Scientist: The target is the CRISPR type III-B/RAMP module-associated protein Cmr5, from Thermoprotei.

Target sequence: MEEKLLLYSVLECINQITSKCGSSTDIVKKVRSRARSIPSYSFTKGLVYSLVYIASRSSKDLVETGLKAQKCEEVINEIIMKKEVGNEEKSYAIYGAILLYIAKKLNIVNGNRFDDIIRDITKSPVAEIKMWSVLDWFKRFVEAYIRERE

Starting minibinder sequence: NELEELTRVYKEQYKAMPEVAKITEKALKEQGNSEKATKKIMSPVKQDKKDLVINYKKLAKRYLARVAAEQ

This is the structural model for those sequences.
């Protein structure tokens, strides 16, 4: 796995979260909360369970924006602009879509549909161990760049 | 096979951890994080290695159980 690409992809997405949402808005604080809590949940119940949970708190369509985007900016913009979607739901969608964006950029998964990604991860312990690394580093950088007190 | 690839990826991740930690620590300091904040973020390195071993064993066990069920 290319560790530099992982690092830069995480930083790209964090920069877009803060620049598009602001550094201490309700959405950003909620994304920080997802990034801090979901990794532990994924490690105990599995990545597939966590991704399905994220989609259930948002939608498959919103999370799939990560699979279609060429830049993390597109993920953030697409989800933020959704009318009639609350900040809680947006925070799950942003987090889930970012995970899938990074997964695709790192060639951990292939495809544009949530259900296909779930099926592929279910069959691949390699995909899951790589994604656990993504979850871990995303959490670390979120804690560094998105402070609770601001 | 997938077990061999899982093992290869695990070994590469384990081998790369010190270098990733160095790059990450440098990036955190360059972004203006205090020494205290950087140290807090980087402090679980030993636990990270332990977690990686645990994660690898979980996924390998799950793969082997899946293969056995297909017999």

All structures and binding changes here are predicted, not measured.

The binder's Ala37, in helix 2, only grazes the target's Arg147. Does A37Y weaken or strengthen binding?

Colleague: It strengthens predicted binding greatly, and this variant becomes the template for further swaps. Tyr37 hydrogen-bonds to the target's Arg32 and the backbone of its Glu143, probably because the long ring carries a hydroxyl to partners alanine cannot reach. The binder also shifts, losing some helix 1 contacts and gaining others, including a hydrogen bond from its Gln13 to target Ser133.

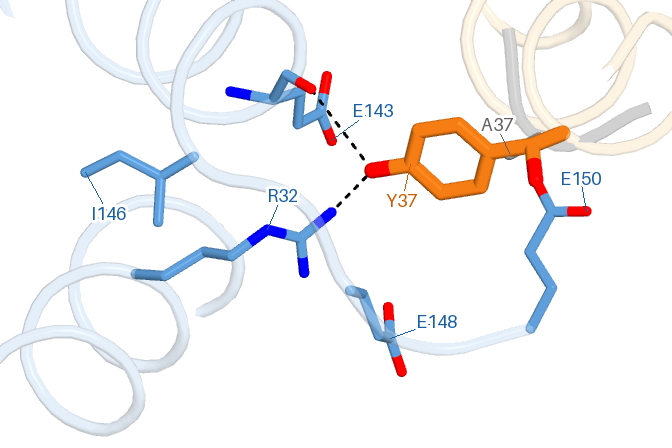
A37Y near target Arg32 and Glu143, with the old binder overlaid on the new pose, the old side chain gray, the new orange and target residues blue. Throughout, dashed lines are the polar contacts of just the one model drawn; the discussion ignores those that don't recur across predictions.

Scientist: The binder's Val20, in helix 1, rests against target Trp137, while Tyr37 makes those hydrogen bonds. What does V20Y/Y37R do to the strength of the complex?

Colleague: It weakens it sharply in the prediction, so the template stays. The pose moves, and Tyr20 meets target Glu3 and Trp137. Arg37 hydrogen-bonds to the backbone of target Ala144 but sits near the target's positive Arg147. That repulsion and the loss of tyrosine's bonds may hurt, though neither swap can be blamed alone.

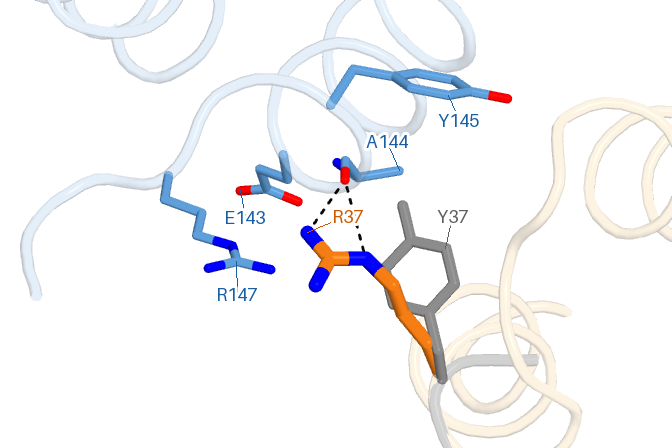
Y37R near target Glu143, Ala144 and Arg147, with the old binder overlaid on the new pose.

Scientist: In binder helix 2, Lys40 brushes target Glu148, and Arg62 forms a salt bridge with target Glu128. Is K40I/R62K expected to keep, gain or lose binding?

Colleague: It is likely to lose binding, and is set aside. Ile40 finds no steady partner, while Lys62 keeps the salt bridge. The contacts don't explain the decline or show which swap causes it.

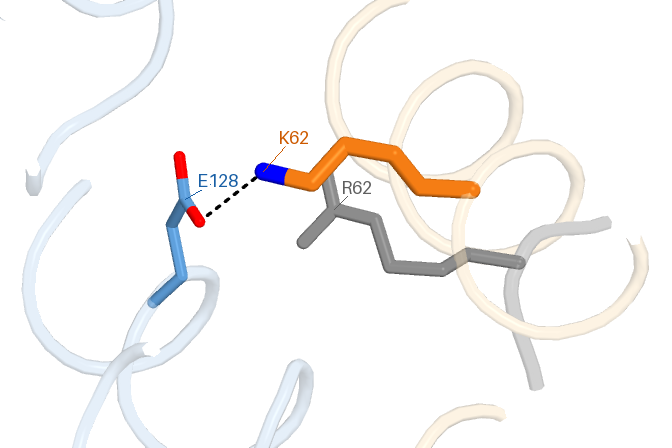
R62K beside target Glu128.

Scientist: Arg8, in binder helix 1, hardly reaches target Met1. After R8P, does the binder attach better?

Colleague: No, it is predicted to attach far less well, and the template stands. No reliable bound arrangement emerges. Proline lacks the backbone hydrogen-bond donor a helix needs, so a disrupted helix is a likelier cause than the lost contact.

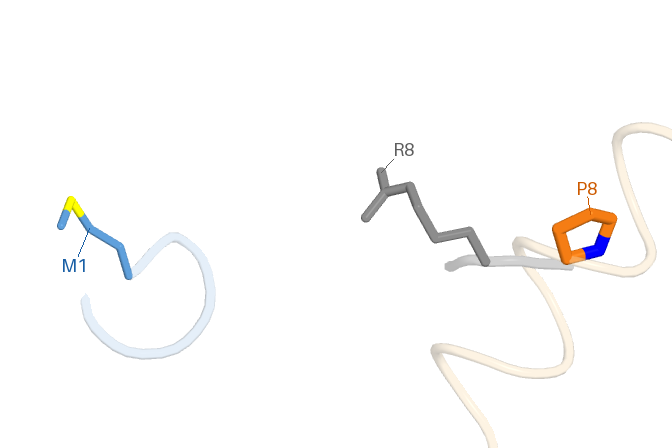
R8P beside target Met1.

Scientist: Thr24, in binder helix 1, lies against target Arg140. Tighter or looser binding after T24L?

Colleague: Much tighter, as modelled, making this the new template. Leu24 still touches Arg140 and adds the target's Phe141, which binder Val20 now reaches too. Leucine probably suits that aromatic surface better than small, polar threonine, and it generally favors helices.

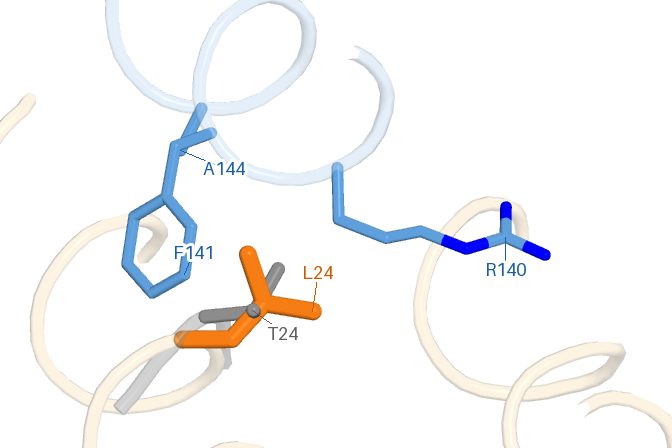
T24L among target Arg140, Phe141 and Ala144.

Scientist: Gln13, in binder helix 1, touches target Ile129 and hydrogen-bonds to its backbone and to target Ser133. Could Q13S cost the binder some grip?

Colleague: Yes, the predicted grip loosens greatly, and the swap is dropped. Serine may be too small for this spot, but the binder cannot be placed with confidence, so there are no contacts to confirm that.

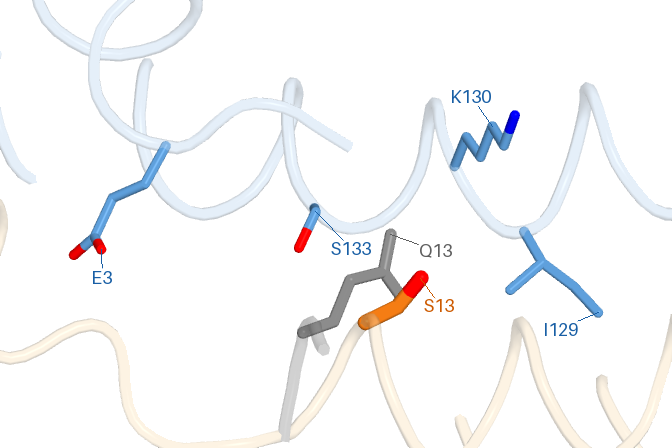
Q13S near target Ile129, Lys130 and Ser133.

Scientist: Leu28, in binder helix 1, sits against target Ala144. Does L28N weaken or strengthen binding?

Colleague: It weakens computed binding severely, so the template keeps leucine. The binder's position becomes uncertain. Plausibly, a shorter, polar amide is a poor replacement for leucine against alanine's methyl group.

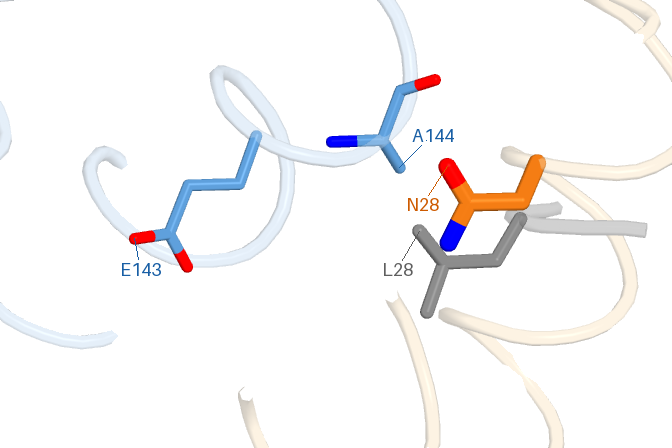
L28N near target Glu143 and Ala144, with the variant overlaid on the earlier pose.

Scientist: In binder helix 2, Pro44 skims target Arg140 and Asn55 leans on target Trp132. What does P44E/N55L do to the complex?

Colleague: It is predicted to strengthen it, and both swaps enter the template. Glu44 forms a salt bridge with Arg140, although it also nears the target's negative Glu143. Leu55 contacts target Ile129 as well as Trp132. Charge pairing, added hydrophobic contact and removing a proline from a helix could all help, but their shares cannot be separated.

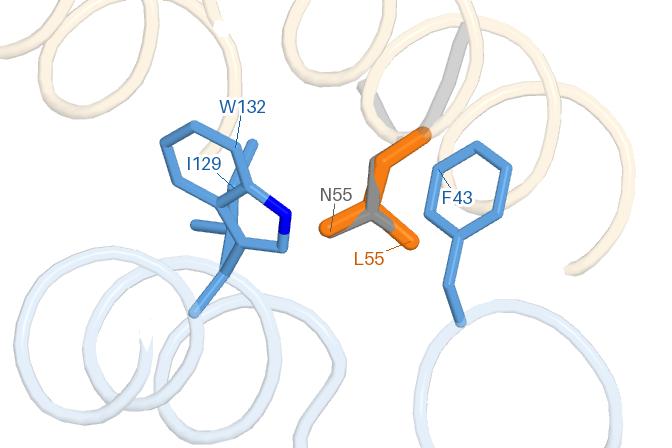
N55L among target Phe43, Ile129 and Trp132.

Scientist: Glu5, in binder helix 1, touches target Val126. Should I expect E5K to keep, gain or lose binding?

Colleague: It is likely to keep it, leaving the template unchanged. Lys5 only grazes Val126, which suggests that neither this contact nor the charge here matters much.

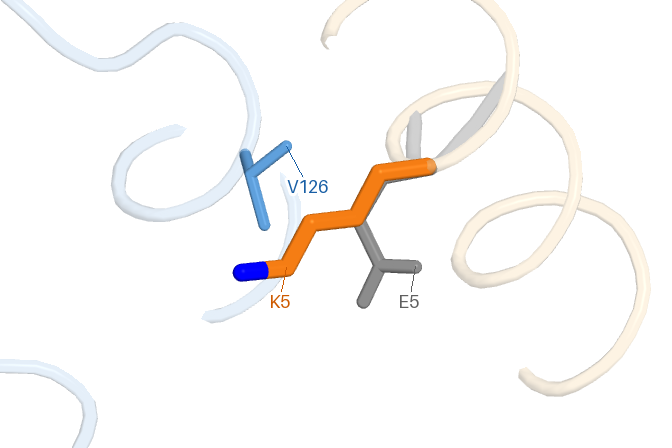
E5K beside target Val126.

Scientist: Back to the binder's Gln13, with its hydrogen bonds to target Ile129 and Ser133. Does the binder attach better after Q13T?

Colleague: No, about as before in the prediction, so glutamine stays. Thr13 loses both bonds and only brushes target Trp132 and Ser133, so those bonds appear dispensable here. The contacts don't explain why threonine is tolerated when serine is not. Its extra methyl might matter, or the template's added P44E/N55L might cushion the loss.

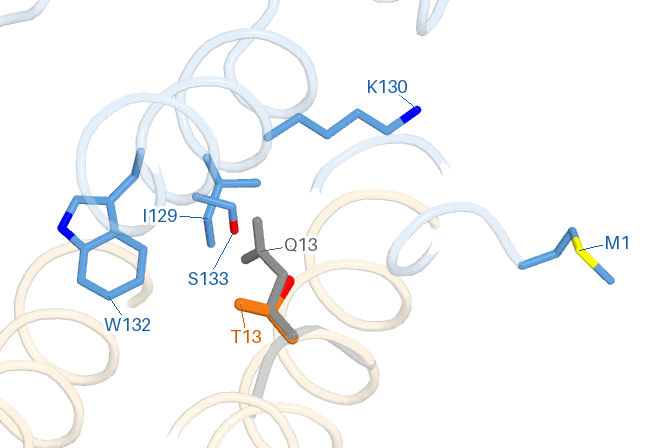
Q13T near target Ile129, Trp132 and Ser133.

Scientist: Glu12, in binder helix 1, lies near the target's similarly charged Glu3. Tighter or looser after E12Q?

Colleague: Neither, really, as computed, and the template holds. Gln12 removes the repulsion and touches target Met1. Water may screen these charges enough that there is little to gain.

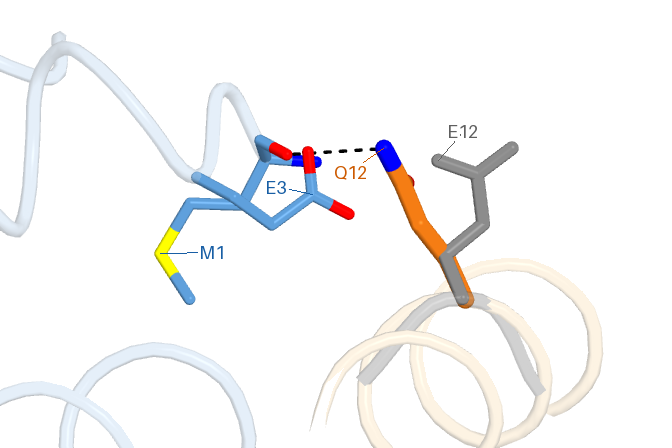
E12Q near target Met1 and Glu3.

Scientist: Leu6, in binder helix 1, nestles against target Pro125, Val126 and Ile129. Could L6Y cost some grip?

Colleague: No, the modelled grip stays as before, and so does the template. Tyr6 covers the same residues, while contacts elsewhere are both gained and lost. This hydrophobic patch seems to accept a ring as readily as leucine.

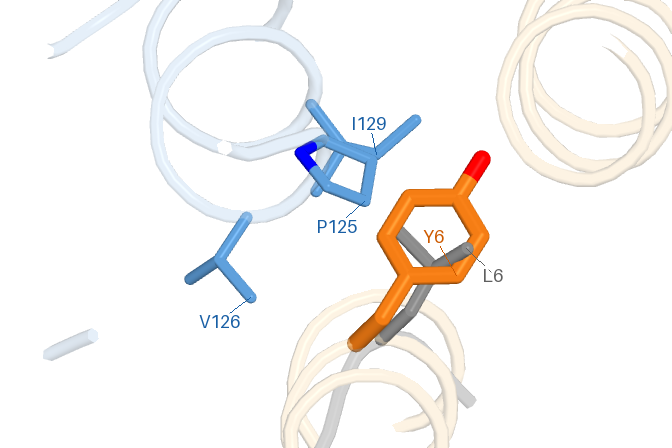
L6Y against target Pro125, Val126 and Ile129.

Scientist: The binder's Gln13 bonds to target Ile129 and Ser133, and its Asp51, in helix 2, touches target Phe43. Does Q13N/D51N weaken or strengthen binding?

Colleague: Neither; predicted binding is steady, and the pair is not kept. Asn13 makes the same hydrogen bonds, and Asn51 still meets Phe43. Both swaps are probably conservative enough, one preserving the amide and the other the shape.

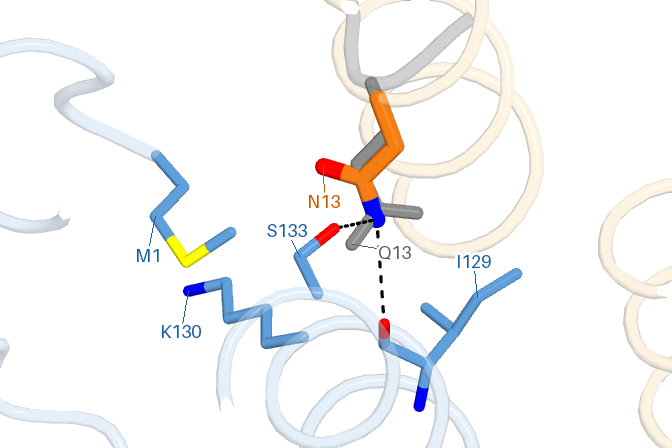
Q13N near target Ile129, Lys130 and Ser133.

Scientist: Leu52, in binder helix 2, contacts target Ile129 and Trp132. What does L52F do to the strength of the complex?

Colleague: Nothing notable is predicted, so leucine remains. Phe52 has the same partners, but binder Gln13 and Leu55 stop packing against Ile129, and Leu55 picks up target Phe43. The extra bulk seems to redistribute packing without improving it.

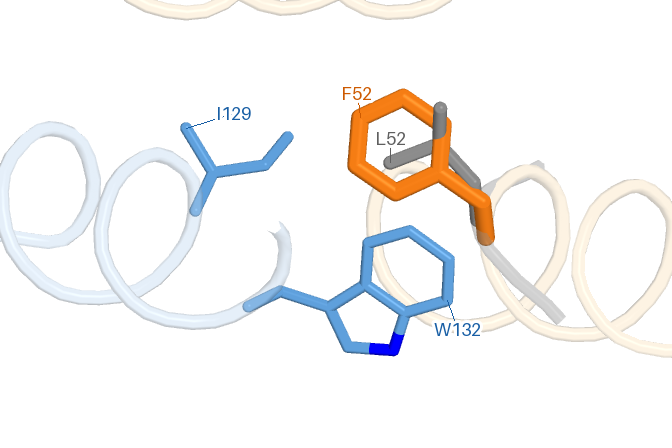
L52F against target Ile129 and Trp132.

Scientist: Ala16, in binder helix 1, touches target Glu3. Is A16F expected to keep, gain or lose binding?

Colleague: It is expected to keep it, with no change of template. Phe16 reaches target Lys4 as well as Glu3, but these charged residues probably offer a hydrophobic ring little reward.

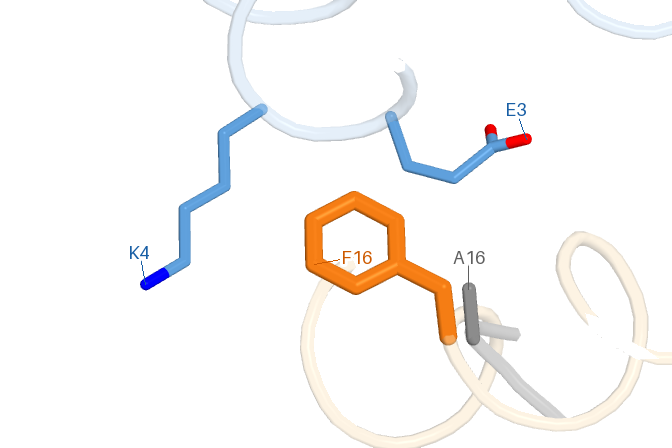
A16F beside target Glu3 and Lys4.

Scientist: In binder helix 1, Glu12 sits near target Glu3, and Ile23 rests on target Leu7 and Phe141. Does E12R/I23L make the binder attach better?

Colleague: No, it is modelled to attach about as before, and neither swap is adopted. Arg12 forms salt bridges with target Glu2 and Glu3 but approaches the target's positive Lys130, while Leu23 scarcely reaches Leu7 and Phe141. Gains and losses may cancel, or each may be small.

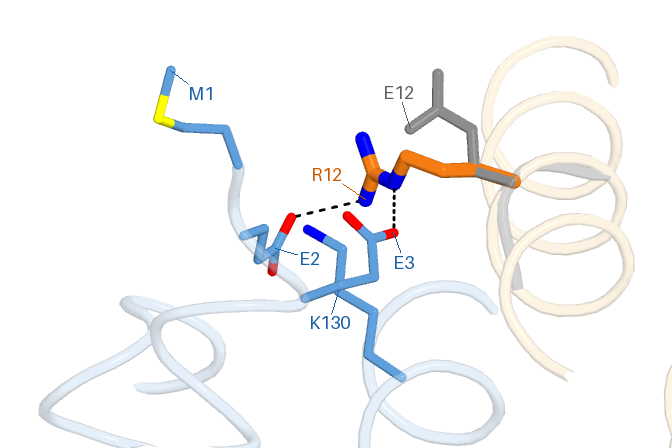
E12R among target Glu2, Glu3 and Lys130.

Scientist: Again binder Glu12 neighbors target Glu3, while binder Val20 contacts target Trp137 and Phe141. Tighter or looser after E12Q/V20N?

Colleague: Neither, by the prediction, so the template is unchanged. Gln12 just brushes target Met1. Asn20 hydrogen-bonds to target Glu3 and lies against target Leu7 and Trp137. Finding a polar partner may offset the loss of valine's contact with Phe141.

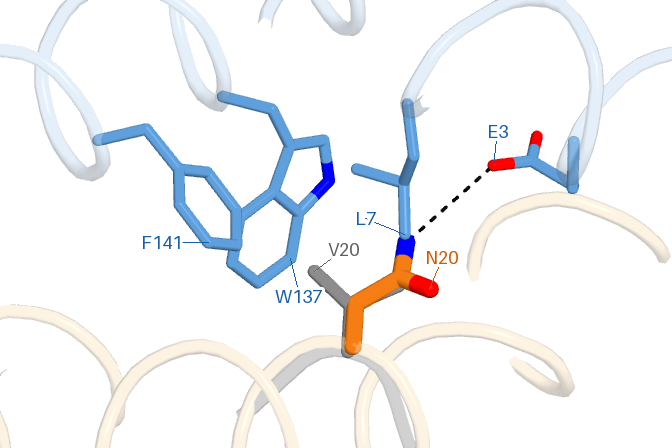
V20N among target Glu3, Leu7, Trp137 and Phe141.

Scientist: Which variant is best overall?

Colleague: The template carrying T24L/A37Y/P44E/N55L. It is predicted to bind far better than the start, with a confidently modelled interface.

Its sequence: NELEELTRVYKEQYKAMPEVAKILEKALKEQGNSEKYTKKIMSEVKQDKKDLVILYKKLAKRYLARVAAEQ

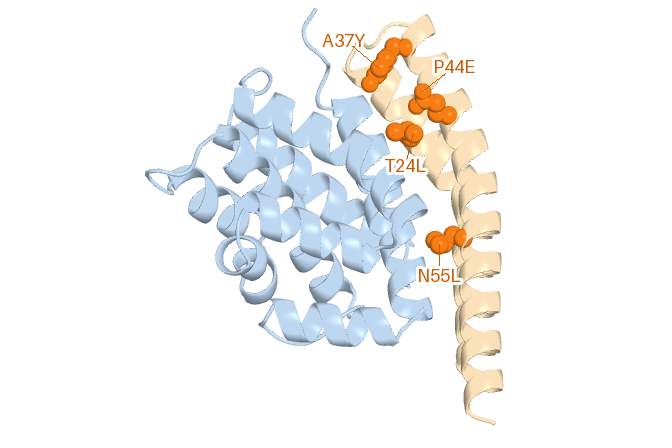
The whole final complex, with the target pale blue, the binder pale orange and side chains that differ from the start as orange spheres.

Scientist: So what does this target want from a binder?

Colleague: The predictions most clearly favor hydrophobic leucines at binder positions 24 and 28, facing the target's Phe141 and Ala144, and a tyrosine at 37 that can hydrogen-bond to the target's Arg32 and Glu143 backbone. Binder Glu44 and Leu55 are favored as a pair, putting an acid beside target Arg140 and a hydrophobic side chain on target Ile129 and Trp132.

Binder positions 6 and 52 also cover the patch around target Ile129, and each accepts leucine or the aromatic residue tried there. Position 13 tolerates glutamine, threonine or, alongside D51N, asparagine. Charge changes at 5 and 12 and extra bulk at 16 bring no notable predicted gain, even when they add contacts.

The predictions argue against proline at binder position 8, serine at 13 and asparagine at 28, and against the pairs V20Y/Y37R and K40I/R62K.